# Reshaping a nanobody against a bAvd-like protein

The starting design is a 116-residue nanobody that rests against the helices and N-terminal stretch of its target, a bAvd-like domain-containing protein from candidate bacterial phyla. Every structure and outcome here comes from computation, and no affinity has been measured.

Target sequence: MENFHSKDLYSEIPIVRKMLDLYKLFYGYLALFPKKDKYALGSKCEMYIISTLELALAASSSSREEKLIFVKQASTKFDSLKVFLRLANELRILDNKKYLELQKHIQEIGRMLGGWQKTLR

Starting nanobody: QVQLVESGGGLVRTGGSLRLSCAASGSSFGYRFIKWYRQAPGLQREWIATIFRSGDKIYASSVEGRFTGSRENEETVYLYLNNLEPEDTAVYYCEVLDILTLENYWGQGTQVTVSS

In silico complex, binder last:
């Protein structure tokens, strides 16, 4: 039928929008990481943000049963992100102000992932 | 404008294997990930695999263990179909999604027919 660009409903999914907001915020902070940490701890954090976003996008178009699998996997990746962001703060790579700003997004997304998982069980 | 071309379909016997490919015309798969779907005649489109830009892969339970996806280069993603069964007969489609812009693109499909 169509082999072209199409607007999909992905942009209307609240958690996708929140994950993009988190990514953009973190991307700005990542530019300020020391070079050593940017390509180690920083890269890990970025990968977990992207992986969580990808899993949420995959869940949005999946069957109900498979949607739960993706949401659980997204939650696992997101928990890893929390750990590495905490570590970045403890190592003074992210100052407390930046860390707390990220935590606002983290807590909101965590509630969304938790709620999504509940509705699928 | 990005166009996707699926290829590699064909007629195979039960137990056979095929390699499908999804190639983007003139662009790379940087911030994009690939979803594979299939549609048998008269049925709804079924998601079967996602290949993330990270290299991670997730499969629908109906194909897990038999199908394997990979990102082989910046322009091409493969889906290896093994131990094919007649129930796998369908048109196979790829969808490429740019995760930063949320723009998506579909190919026109490639037919896979599995005979007994």

Numbering runs sequentially along each chain, with no antibody scheme. The binder's F33 (CDR1), F52 (CDR2) and I99 (CDR3) gather on the target helix bearing E54, L55 and L57. Further along CDR3, L102 nestles among target Y10, S11, V16 and L20, and N104 pairs its backbone with the target strand at S6. From the framework, K35 hydrogen bonds to the target and W47 leans on target E66 and F70.

## L100F

What happens when CDR3 leucine 100 becomes phenylalanine? The replacement is predicted to stabilize the complex and enters the running best. Both side chains lie against target Y23, while the binder's neighboring I99 loses its contact with target I50. An aromatic ring may offer the tyrosine a broader surface than leucine does.

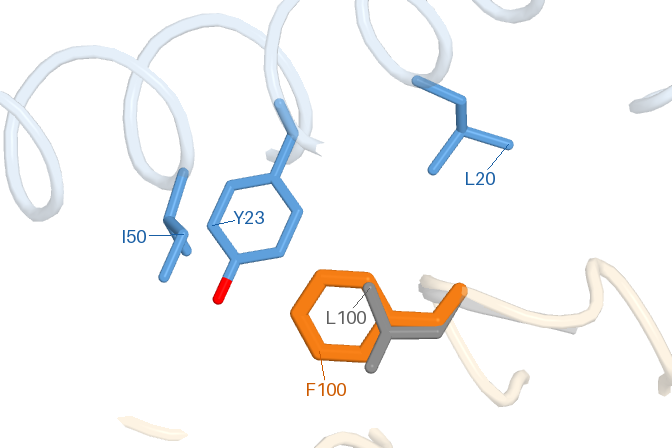
L100F near target L20, Y23 and I50, with the old side chain gray, the new one orange and target residues blue. Only one of the repeated predictions is pictured each time, with dashes for its possible hydrogen bonds; the text counts only contacts that most of the models share.

## F52Y

What does adding a hydroxyl to F52 in CDR2 do? It is predicted to destabilize the complex greatly, so F52 stays. The phenylalanine covers target E54, L55 and A58, whereas the variant cannot be placed reliably. This largely nonpolar patch may lack room or a hydrogen-bond partner for the hydroxyl.

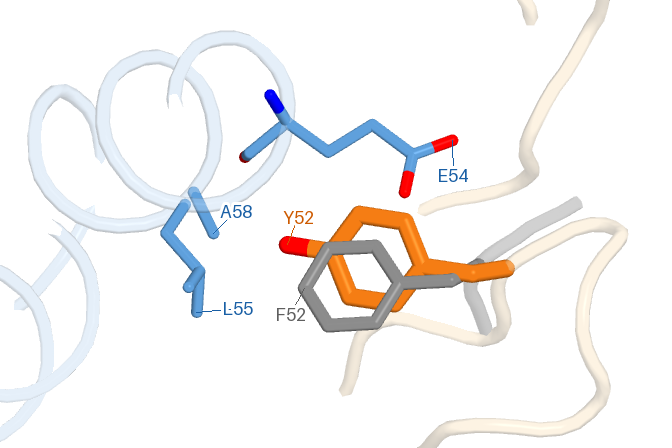
F52Y laid onto the earlier design's pose, with target E54, L55 and A58.

## Y31H + R53Y + L97F

How does one replacement in each CDR play out? The trio is predicted to stabilize the complex greatly and is carried forward.

H31 gives up a faint contact with target I50. Where R53 only grazes target I50 and E54, Y53 rests on I50 and bonds to E54 through its backbone. F97 keeps target Y10 and trades target L57 for S61. The binder's F33 gains target E54 and A58, while K35 exchanges bonds to target Y10 and the L57 backbone for one to the A58 backbone. Fuller coverage of the helix may explain the gain, but no single replacement can claim it.

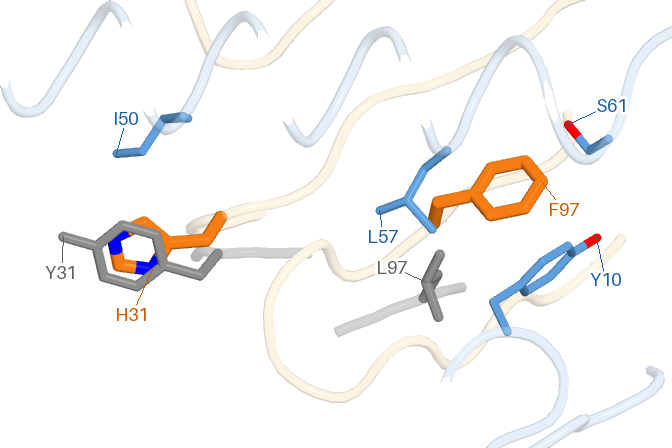
L97F and Y31H with target Y10, I50, L57 and S61.

## I34V + Y105W

What comes of a smaller residue in CDR1 and a larger ring in CDR3? Together they are predicted to stabilize the complex, and both are kept. Position 34 makes no lasting target contact either way. W105 still lies on target H5 but lacks the tyrosine's hydrogen bond to it, and binder Q108 leaves target M1. These contacts do not explain the improvement.

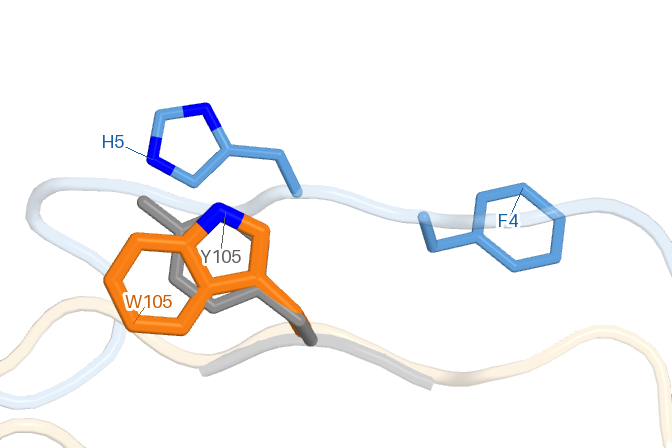
Y105W beside target F4 and H5.

## D98N + L102F

What if CDR3 loses a charge and gains a ring? This pair is predicted to destabilize the complex and is dropped. N98 loses the aspartate's glancing contact with target L57. F102 meets the same target residues as leucine: Y10, S11, V16, L20 and L57. The ring may fit less comfortably, though the contacts leave the cause open.

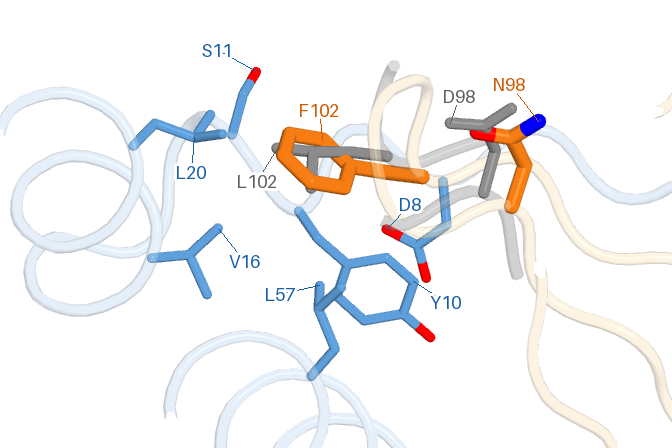
L102F and D98N with target D8, Y10, S11, V16, L20 and L57.

## F33Q + F52N + I99M

How do amides in CDR1 and CDR2 fare alongside a CDR3 methionine? They are predicted to destabilize the complex severely, leaving the running best unchanged. F33 and F52 together cover target E54, L55, L57, A58 and F70, while I99 makes only light contacts. The variant has no dependable pose, plausibly because small polar groups cannot replace two rings on this surface.

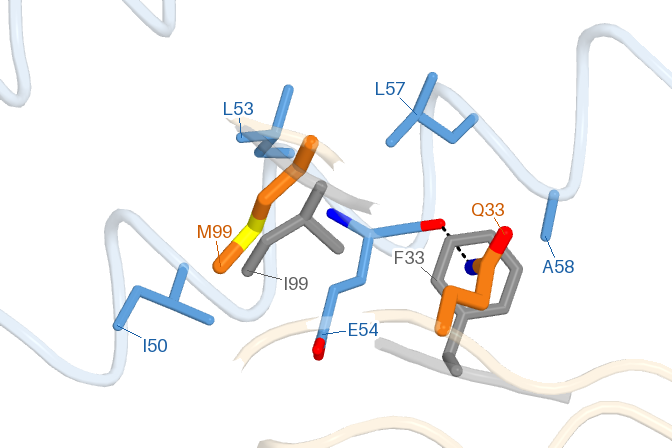
I99M and F33Q with target I50, L53, E54, L57 and A58.

## F52N + D56H + L102I

What follows from two CDR2 replacements plus isoleucine in CDR3? A large destabilization is predicted, and none is kept. The round removes the F52 ring, takes away the aspartate that forms a salt bridge with target K77, and alters the branching beside target V16 and L20. With no reliable placement, these possible costs cannot be separated.

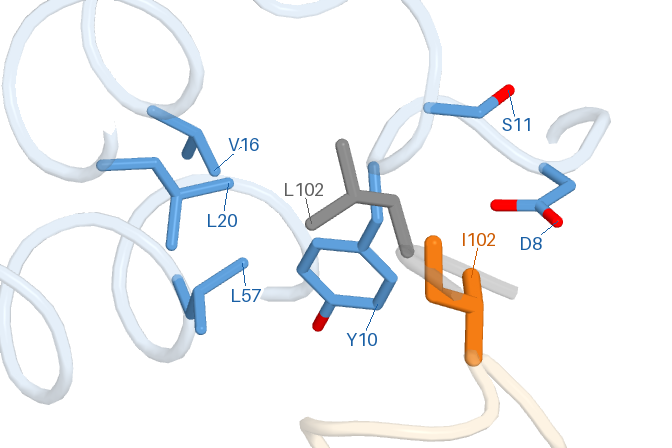
L102I among target D8, Y10, S11, V16, L20 and L57.

## F33R + E103V

What is the effect of arginine in CDR1 with valine in CDR3? The combination is predicted to destabilize the complex strongly and is set aside. F33 lies over target E54, L57 and A58, while E103 hydrogen bonds to target H5 and touches K7. The variant's position is uncertain, but valine's side chain cannot make that bond, and arginine probably suits the nonpolar patch poorly.

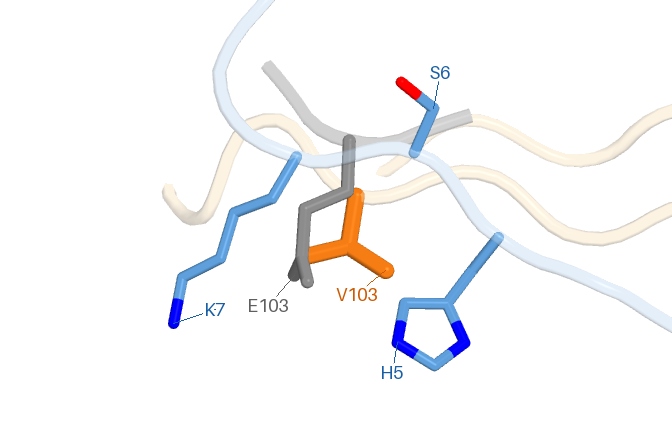
E103V beside target H5, S6 and K7.

## F33V + N104S + W105Y

How do three smaller side chains across CDR1 and CDR3 perform? They are predicted to destabilize the complex sharply, so the running best stands. No trustworthy pose emerges. N104 binds target S6 through its backbone, which serine also has, and tyrosine has already sat against target H5 in place of W105. Losing the F33 ring is therefore a likely cause, though it is not isolated.

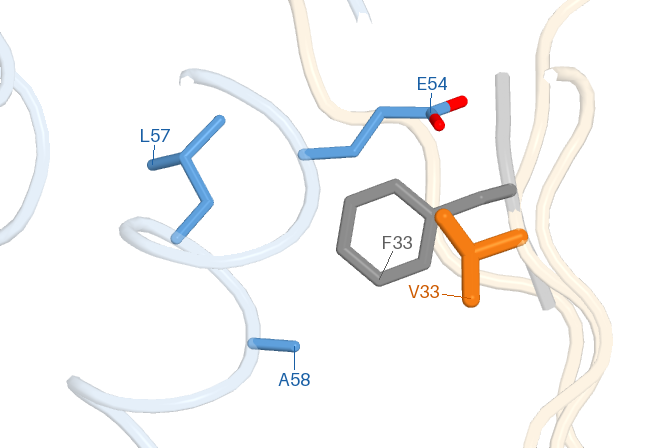
F33V with target E54, L57 and A58.

## F52Y

How does tyrosine at CDR2 position 52 behave in the present running best? Again it is predicted to destabilize the complex greatly and is rejected. F52 now reaches target F70 as well as E54, L55 and A58, and the variant again finds no clear placement. The same result in two backgrounds suggests that the hydroxyl itself is poorly tolerated.

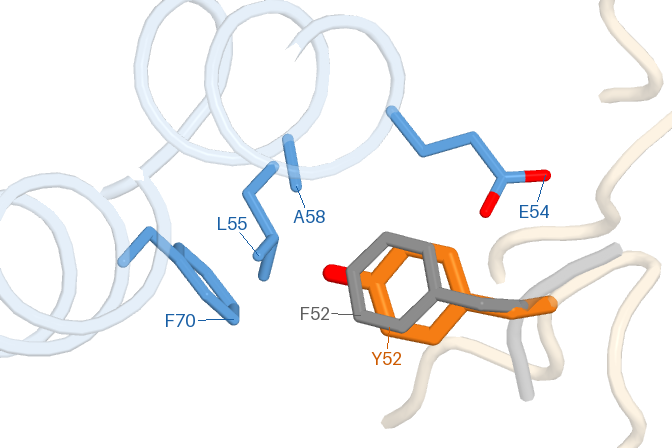
F52Y with target E54, L55, A58 and F70.

## F33R

What does arginine at CDR1 position 33 do alone? It is predicted to destabilize the complex heavily, and F33 remains. Target E54 might seem an inviting partner, but the ring also covers target L57 and A58, where burying a charge is probably costly. This replacement suffices to leave the pose unresolved, so the earlier pairing says little about E103V.

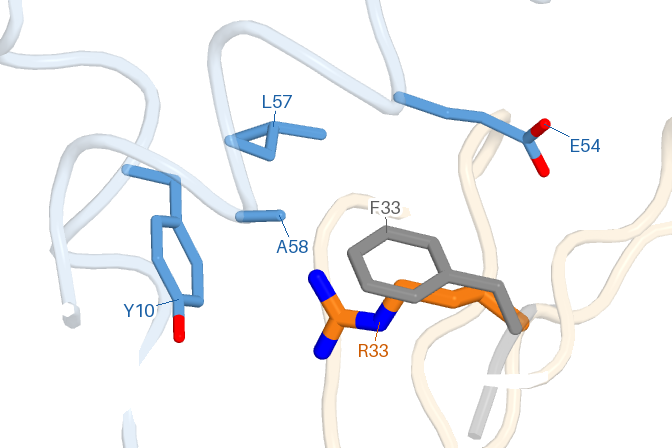
F33R with target Y10, E54, L57 and A58.

## F52L + S54R + L102R

What happens with leucine in CDR2 and an arginine in both CDR2 and CDR3? The set is predicted to destabilize the complex greatly and is discarded.

The binder shifts. L52 keeps target E54, L55 and F70 but misses A58. R54 lies against target I50 and E54 without serine's hydrogen bonds to E54. R102 leaves the leucine's mostly nonpolar niche for target L9, and binder K35 loses its bonds to target A58 and S62. The long, charged side chains may be hard to accommodate in the earlier pose.

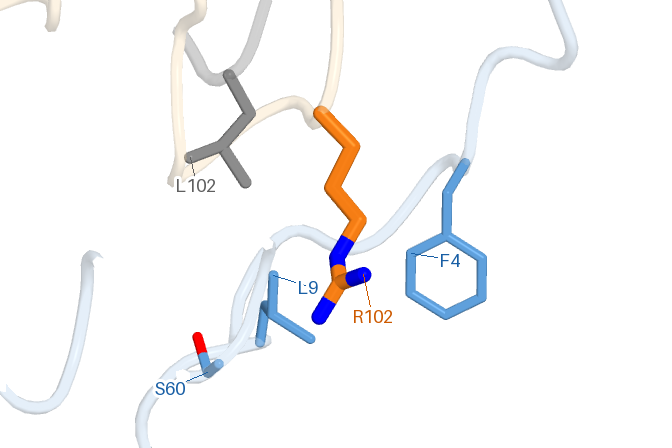
L102R with target F4, L9 and S60, the old binder laid onto the new pose.

## S54D + E95D + N104R

How does rearranging charges in CDR2 and CDR3 turn out? These replacements are predicted to destabilize the complex by a wide margin, and none is adopted. D54 touches target M47 but replaces hydrogen bonds to target E54 with a nearby like charge. D95 loses a faint contact with target Y10, while R104 preserves the backbone bond to target S6. Repulsion from target E54 is the most plausible explanation.

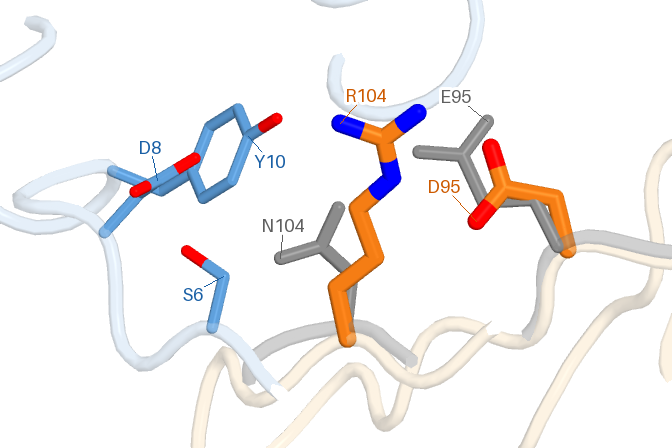
N104R and E95D with target S6, D8 and Y10.

## F33L + N104T

What about leucine in CDR1 and threonine in CDR3? The pair is predicted to destabilize the complex severely, and the running best holds. The variant cannot be positioned with confidence, so the fate of N104's backbone bond to target S6 is unknown. Leucine is nonpolar, but may lack the flat surface that F33 spreads across the target helix.

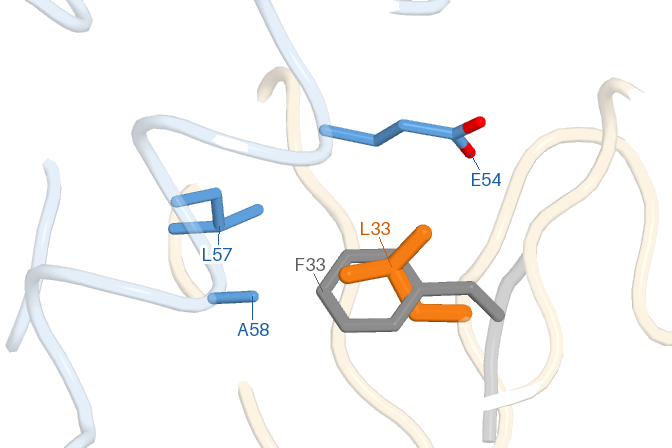
F33L laid onto the earlier design's pose, with target E54, L57 and A58.

## F52Y + E95T

What results when the CDR2 tyrosine comes with a CDR3 threonine? A large destabilization is predicted, and both are left behind. E95 only brushes target Y10, whereas F52 sits firmly on the target helices. The pose is again undetermined, which F52Y alone could account for.

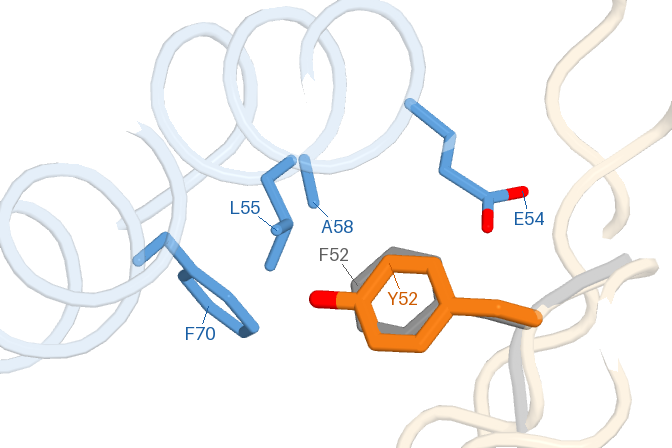
F52Y laid onto the earlier design's pose, with target E54, L55, A58 and F70.

## F33H + F100L

How does histidine in CDR1 combine with a return to leucine in CDR3? This round is predicted to destabilize the complex greatly, so both phenylalanines stay. No convincing pose is found. Histidine offers target L57 and A58 a smaller, more polar ring, and F100L undoes the earlier gain beside target Y23. Both may contribute.

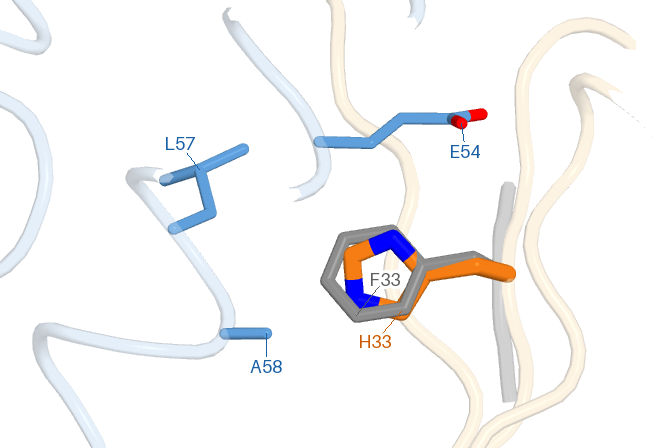
F33H with target E54, L57 and A58.

## F29S + L102A + N104S

What comes of trimming one side chain in CDR1 and two in CDR3? The three are predicted to stabilize the complex and join the running best.

Position 29 has no lasting target contact before or after. A102 gives up target V16, L20 and L57, retains Y10 and S11, and adds a backbone bond with Y10. S104 pairs with the backbone of target D8 instead of S6, and binder F100 gains target I50 and L53. Smaller side chains may let CDR3 realign along the target strand, though their separate effects are unknown.

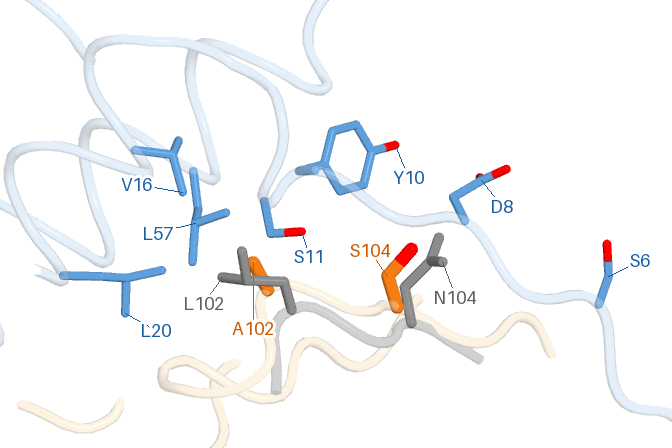
L102A and N104S with target S6, D8, Y10, S11, V16, L20 and L57.

## The resulting design

The overall best carries F29S + Y31H + I34V + R53Y + L97F + L100F + L102A + N104S + Y105W. It is predicted to form a far more stable complex than the starting design, with a confidently modelled interface.

Its sequence: QVQLVESGGGLVRTGGSLRLSCAASGSSSGHRFVKWYRQAPGLQREWIATIFYSGDKIYASSVEGRFTGSRENEETVYLYLNNLEPEDTAVYYCEVFDIFTAESWWGQGTQVTVSS

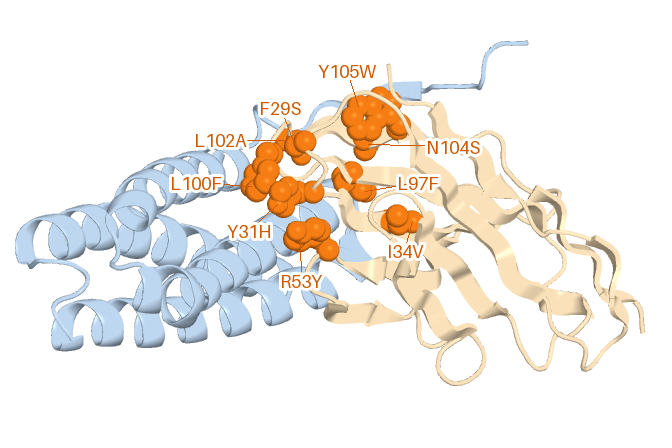
The whole complex, with the target pale blue, the binder pale orange and side chains that differ from the start as orange spheres.

## What this target wants from a binder

The predictions favor phenylalanine at binder positions 33 and 52, covering the target helix from E54 to A58. Every variant altering either fares far worse, although only F33R and F52Y are tested alone.

Around this core, they favor aromatic side chains: F100 against target Y23 and, as parts of combined replacements, Y53 on target I50, F97 on target Y10 and W105 on target K7. Polar contacts complete the modelled interface, with binder S54 bonding to target E54, binder D56 to target K77, and binder K35 to target A58, S61 and S62. In CDR3, the favored design has small residues at 102 and 104, whose backbones pair with target Y10 and D8.

The predictions argue against shrinking either central ring or making it polar. Less certainly, they also disfavor charged residues at binder position 54 and bulky or charged ones at 102.